Interviewer: The starting design is a 73-residue minibinder against the ribonuclease VapC.

Target: MTILFVVDASVFVAYCRPREVGHLASMEFMRALLDANVLLVEPAILPVEVGGALHRTGSDADEAREYAESLFKQPYLTLVATDERMARRSLALAIQCRLRGADALYVAAAMQYRARLVTLDTEQLERAPAAVHACKPDAAARLLRKMGSS

Starting binder: VRRRRRPAGGYKGLTPRERRVHFAFLAKVLEENPELANRPVDVEMYKEGDALYLVVDGDTYEIEDPEAVLAAQ

Predicted structure:
Amino acid sequence: MTILFVVDASVFVAYCRPREVGHLASMEFMRALLDANVLLVEPAILPVEVGGALHRTGSDADEAREYAESLFKQPYLTLVATDERMARRSLALAIQCRLRGADALYVAAAMQYRARLVTLDTEQLERAPAAVHACKPDAAARLLRKMGSS
Amino acid sequence: VRRRRRPAGGYKGLTPRERRVHFAFLAKVLEENPELANRPVDVEMYKEGDALYLVVDGDTYEIEDPEAVLAAQ
Repeated sequence: MTILFVVDASVFVAYCRPREVGHLASMEFMRALLDANVLLVEPAILPVEVGGALHRTGSDADEAREYAESLFKQPYLTLVATDERMARRSLALAIQCRLRGADALYVAAAMQYRARLVTLDTEQLERAPAAVHACKPDAAARLLRKMGSS
Repeated sequence: VRRRRRPAGGYKGLTPRERRVHFAFLAKVLEENPELANRPVDVEMYKEGDALYLVVDGDTYEIEDPEAVLAAQ
């Protein structure tokens, strides 16, 4: 059984930042993900957001680029294009839920693929539709351990 | 009765293009089955030889024409 997640850029950034609030929870989730049958489905903007955020918050350009480039190569992660249909769904969600445009893309992907949204972004946690089951990375890690304990 | 044994980790034997095929097909299945609309679904993605398989909540689909699936996006 494979669990589908959409993981917001905030979780990847916190994973890379030992002093970031949410680092330990993000690391716990990322480790649990590697030990389980999990697939990430992500908007193609994800490496752009992660690499940009890492550089803006202090990583040098080569380190930020190298990590962001690695996201294209992970076998558990699939980047999906933002075509006009996905963009229109994201627009509707951005307005209906009062989300920033990039945040709405992750929510739209979660709705499209019936995936769970994993995020540290409080706006997504508070405003995403119930159908995406938005949760923090520690809750997602507990779900993975519970499903593996049978 | 013969049961197919699924590979452990399933999706790890797929190329990036094959995973995109599986996700494109999954989107089609979910659109055609609106009873699945209100909750996350459980999926498996794997291949045996050149044949691609998707499982959605226990129902198995063979993806017979991967190129047509990608073209229909």

How does it sit?

Designer: Its first helix lays Phe23 against target Leu4, Leu39, Val41, Thr78 and Tyr113. The following loop passes target Arg114, a strand runs beside target Met1 and Thr2, and binder Tyr11 lies over target Val38 and Leu39. All structures and binding effects here are model predictions, and experiments might disagree.

Interviewer: What does V55T do in the binder's second strand?

Designer: It ranks about level with the start, which remains the incumbent, our best design so far. Neither valine nor threonine has a lasting target contact here.

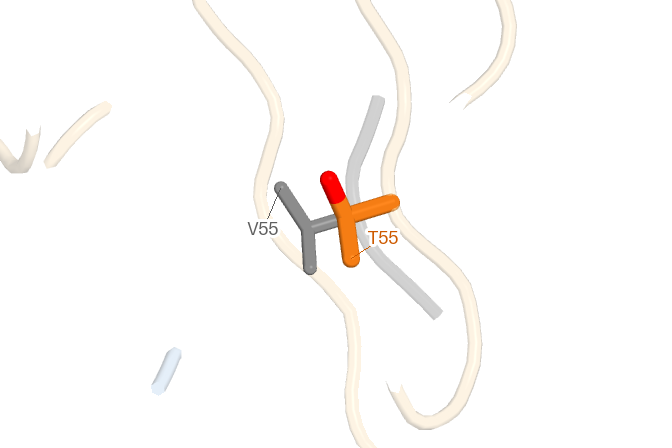
V55T, with the old side chain gray and the new orange; target residues, otherwise blue, are too distant to draw. Only one of the repeated predictions is pictured each time, with dashes for its possible hydrogen bonds; some don't hold up in repeat predictions, and the text doesn't count them.

Interviewer: And F23N, in the first helix?

Designer: Predicted affinity decreases. Phenylalanine covers a largely hydrophobic patch, which small, polar asparagine probably cannot fill, although the variant has no reliable placement.

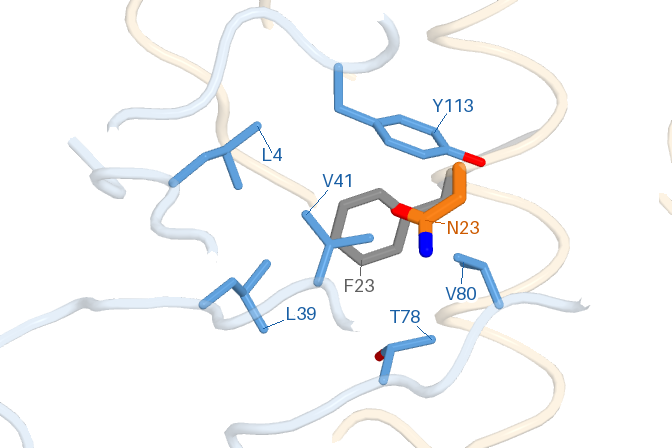
F23N laid onto the earlier pose, with target Leu4, Leu39, Val41 and Tyr113.

Interviewer: What about R20Q?

Designer: The ranking is essentially unchanged, so arginine stays. It only grazes target Thr78 and Leu79, while glutamine hydrogen-bonds to the Leu79 backbone, without evident benefit in this design.

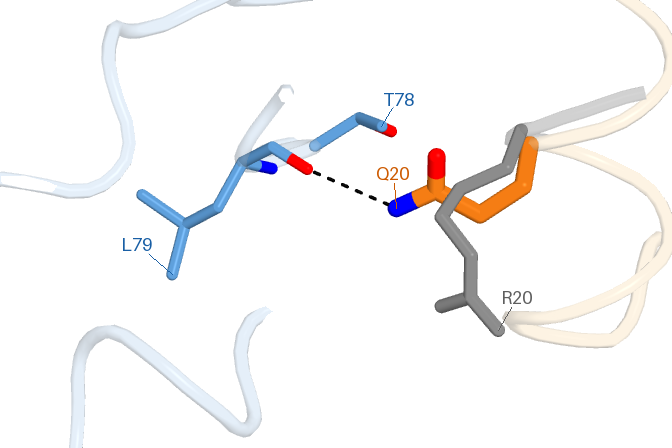
R20Q beside target Thr78 and Leu79.

Interviewer: How does the loop substitution G10E fare?

Designer: It is predicted to be tolerated, but isn't kept. Neither residue steadily engages the target. Neighbouring binder Tyr11 loses its packing against target Thr2, Asn37 and Val38 at no apparent cost.

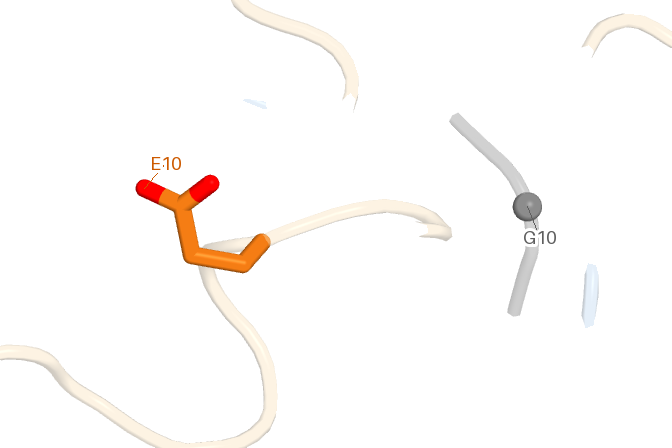
G10E, with the old binder laid onto the new pose and no target residue in range.

Interviewer: And reversing a charge with E44R?

Designer: That gives a poorer predicted binder. Glutamate in the first strand rests against target Met1 and hydrogen-bonds to its backbone. Arginine presumably cannot reproduce that bond, though its own contacts are uncertain.

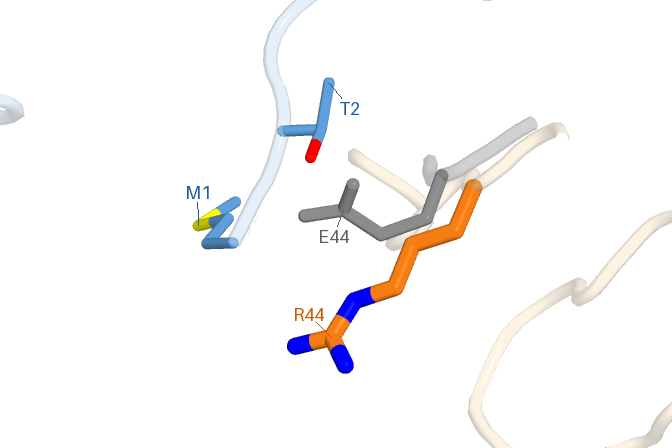
E44R with target Met1 and Thr2.

Interviewer: What happens with E31T?

Designer: Predicted affinity holds steady, and the incumbent stays. Glutamate forms salt bridges from the helix to target Arg85 and Arg89, whereas threonine finds no regular partner. Those bridges seem dispensable, perhaps because water competes for the charges.

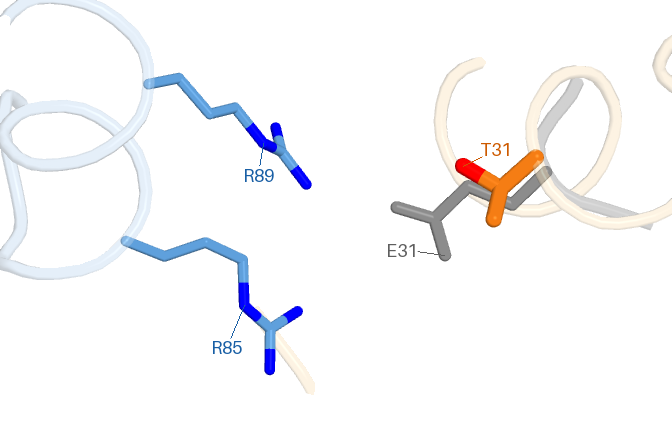
E31T with target Arg85 and Arg89.

Interviewer: What about L30V together with R39H?

Designer: This design ranks far better and becomes the incumbent. In the helix, Leu30 leans on target Tyr113 and Arg114; the smaller valine keeps only Arg114, while binder Ala27 now meets Tyr113. In the loop, Arg39 merely brushes target Arg114 and His133, whereas His39 makes a backbone hydrogen bond to Arg114. The binder may sit more snugly, but neither substitution can be credited alone.

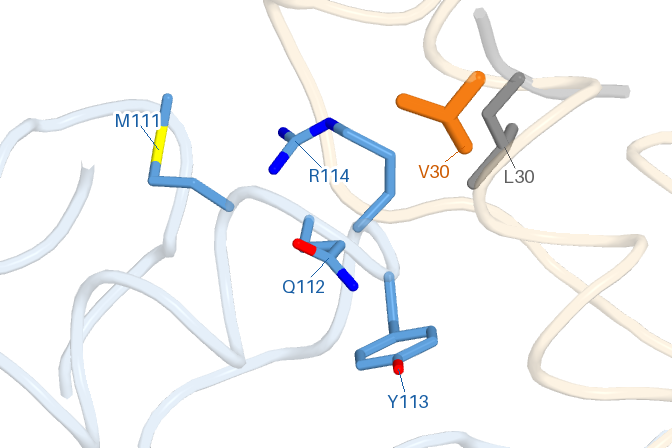
L30V with target Met111, Gln112, Tyr113 and Arg114.

Interviewer: And V30D at that same helix position?

Designer: Predicted affinity decreases sharply, so valine stays. Aspartate might seem a partner for target Arg114, but no dependable pose emerges. Valine's nonpolar contact probably suits the spot better than a charge that must shed water.

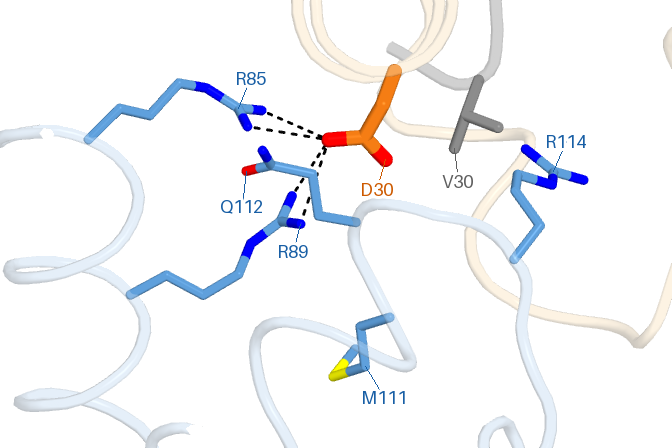
V30D with target Arg85, Arg89, Gln112 and Arg114.

Interviewer: What does L26D do, a helical turn away?

Designer: It is predicted to be severely damaging. Leucine lies against target Tyr113, and the aspartate variant cannot be placed with confidence. A carboxylate is likely a poor replacement for hydrocarbon beside that ring.

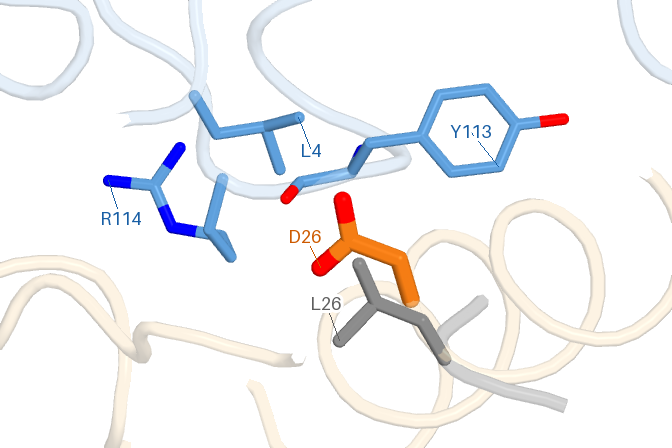
L26D laid onto the earlier pose, with target Leu4, Tyr113 and Arg114.

Interviewer: How about A37Q in the loop?

Designer: It ranks much like the incumbent and isn't adopted. Alanine and glutamine both just skim target Met111, Arg114 and Ala131, so the extra length appears to add little.

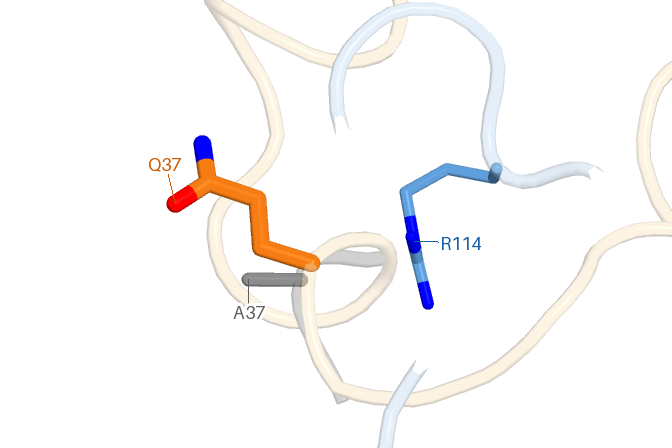
A37Q beside target Arg114.

Interviewer: And Y11F?

Designer: The substitution is predicted to be tolerated, though tyrosine stays. Phenylalanine lacks the hydrogen bond to the backbone of target Val38 and loses contact with Tyr76, but still lies against Thr2, Val38 and Leu39. The hydroxyl seems optional.

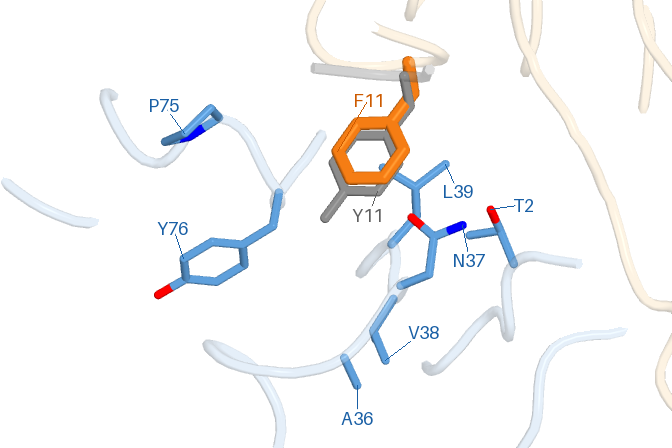
Y11F with target Thr2, Val38, Leu39 and Tyr76.

Interviewer: What comes of pairing R3N with E31L?

Designer: Predicted affinity hardly moves, and neither is carried forward. Asparagine gives up Arg3's hydrogen bond to the backbone of target Ser150, and leucine trades the salt bridges to target Arg85 and Arg89 for glancing contact. Binder Glu44 gains hydrogen bonding to target Thr2, which might compensate.

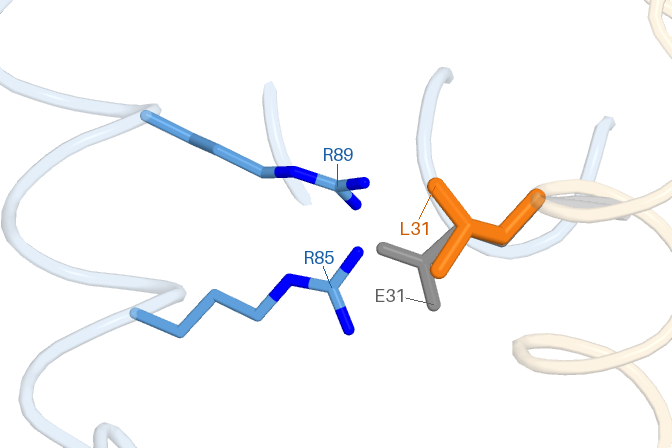
E31L with target Arg85 and Arg89.

Interviewer: And D42M, just before the first strand?

Designer: It ranks worse. Aspartate touches only target Met1, while methionine also reaches Thr2, Ile3 and Met147. Despite this and other added packing, binder Tyr11 loses its contact with target Thr2 and its bond to Val38, and binder Glu31 its bridge to target Arg89. Similar losses are tolerated elsewhere, so the contacts don't clearly explain the result.

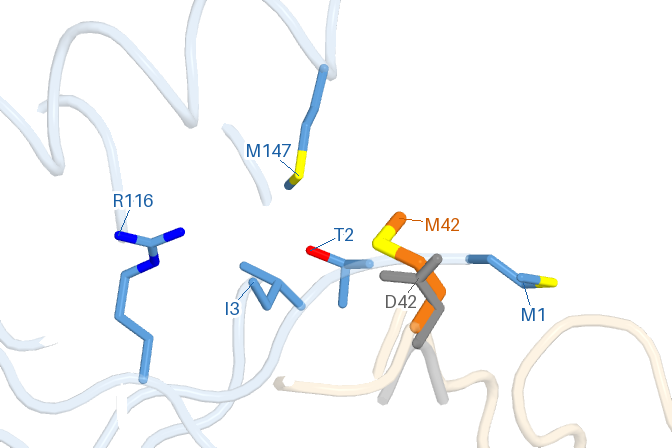
D42M with target Met1, Thr2, Ile3 and Met147.

Interviewer: What about Y11F combined with A27I?

Designer: That is a far poorer predicted binder. Phe11 touches target Asn37 and Leu39 but not Thr2, Val38 or Tyr76, and binder Arg19 stops packing against target Pro75. Isoleucine meets target Gln112 and Tyr113, as alanine does. Since Y11F alone is tolerated, suspicion falls on A27I or the combination: a bulky, branched side chain may push the helix out of place.

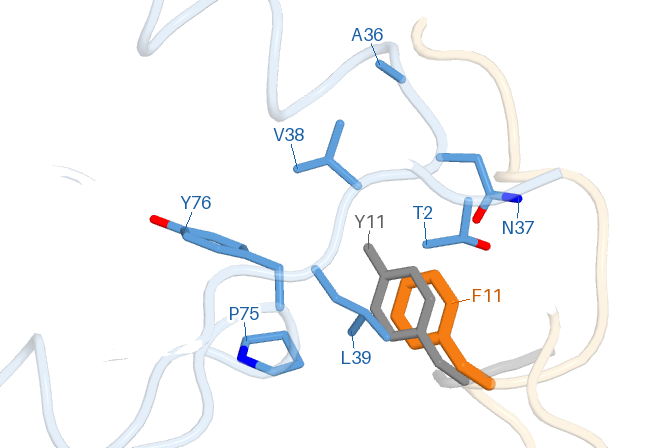
Y11F with target Asn37, Val38, Leu39 and Pro75.

Interviewer: How does L36Y fare?

Designer: Predicted affinity increases, making this the incumbent. Either loop residue hydrogen-bonds to target Arg114 through its backbone. Elsewhere, binder Val30 gains a backbone bond to that arginine and binder Pro40 reaches target Ala115, though packing on target Pro75 by binder Arg19 is lost. Tyrosine may help indirectly by settling the loop.

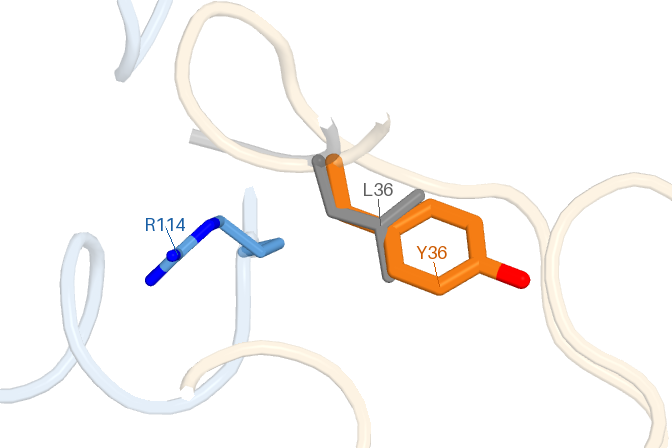
L36Y beside target Arg114.

Interviewer: And R20Q on this incumbent?

Designer: Here it is predicted to be advantageous, and it is kept. Arginine's faint touch on target Thr78 gives way to a hydrogen bond with the Leu79 backbone. Binder Tyr11 and Arg19 gain packing against target Pro75, and binder Val43 adds a backbone bond to target Thr2. The same glutamine bond brings no gain in the starting design, so the benefit seems to depend on the surrounding sequence.

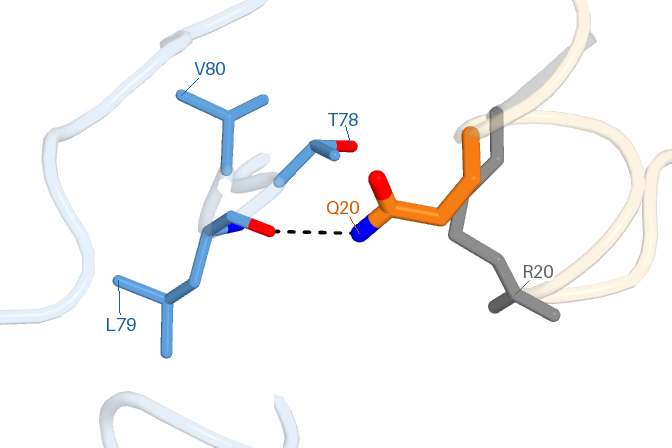
R20Q with target Thr78, Leu79 and Val80.

Interviewer: Which design is best overall?

Designer: The one carrying R20Q, L30V, L36Y and R39H. It ranks far better than the start, and its interface is confidently predicted.

Final binder: VRRRRRPAGGYKGLTPRERQVHFAFLAKVVEENPEYANHPVDVEMYKEGDALYLVVDGDTYEIEDPEAVLAAQ

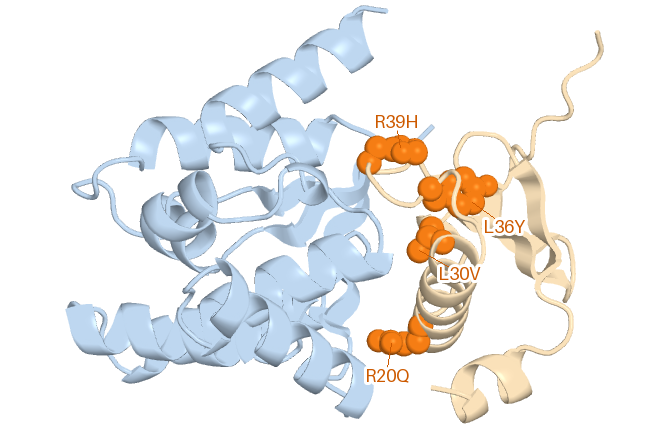
The final complex, with the target pale blue, the binder pale orange and the substituted side chains as orange spheres.

Interviewer: So what does this target want from a binder?

Designer: The predictions favor a nonpolar helix face: aromatic Phe23 on the patch around target Leu4 and Leu39, Leu26 against target Tyr113, probably a small residue at binder position 27, and Val30 against target Arg114. They also favor backbone hydrogen bonds to that arginine, with Val30 and His39 as a pair and tyrosine at binder position 36. In that setting, glutamine at 20 suits the backbone of target Leu79. Binder Asp42 and Glu44 are preferred beside target Met1, while binder Val43 pairs with the backbone of target Thr2.

The binder's Tyr11 hydroxyl and Glu31 salt bridges look optional. The predictions argue against asparagine at binder position 23, aspartate at 26 or 30, methionine at 42, arginine at 44 and, probably, extra bulk at 27.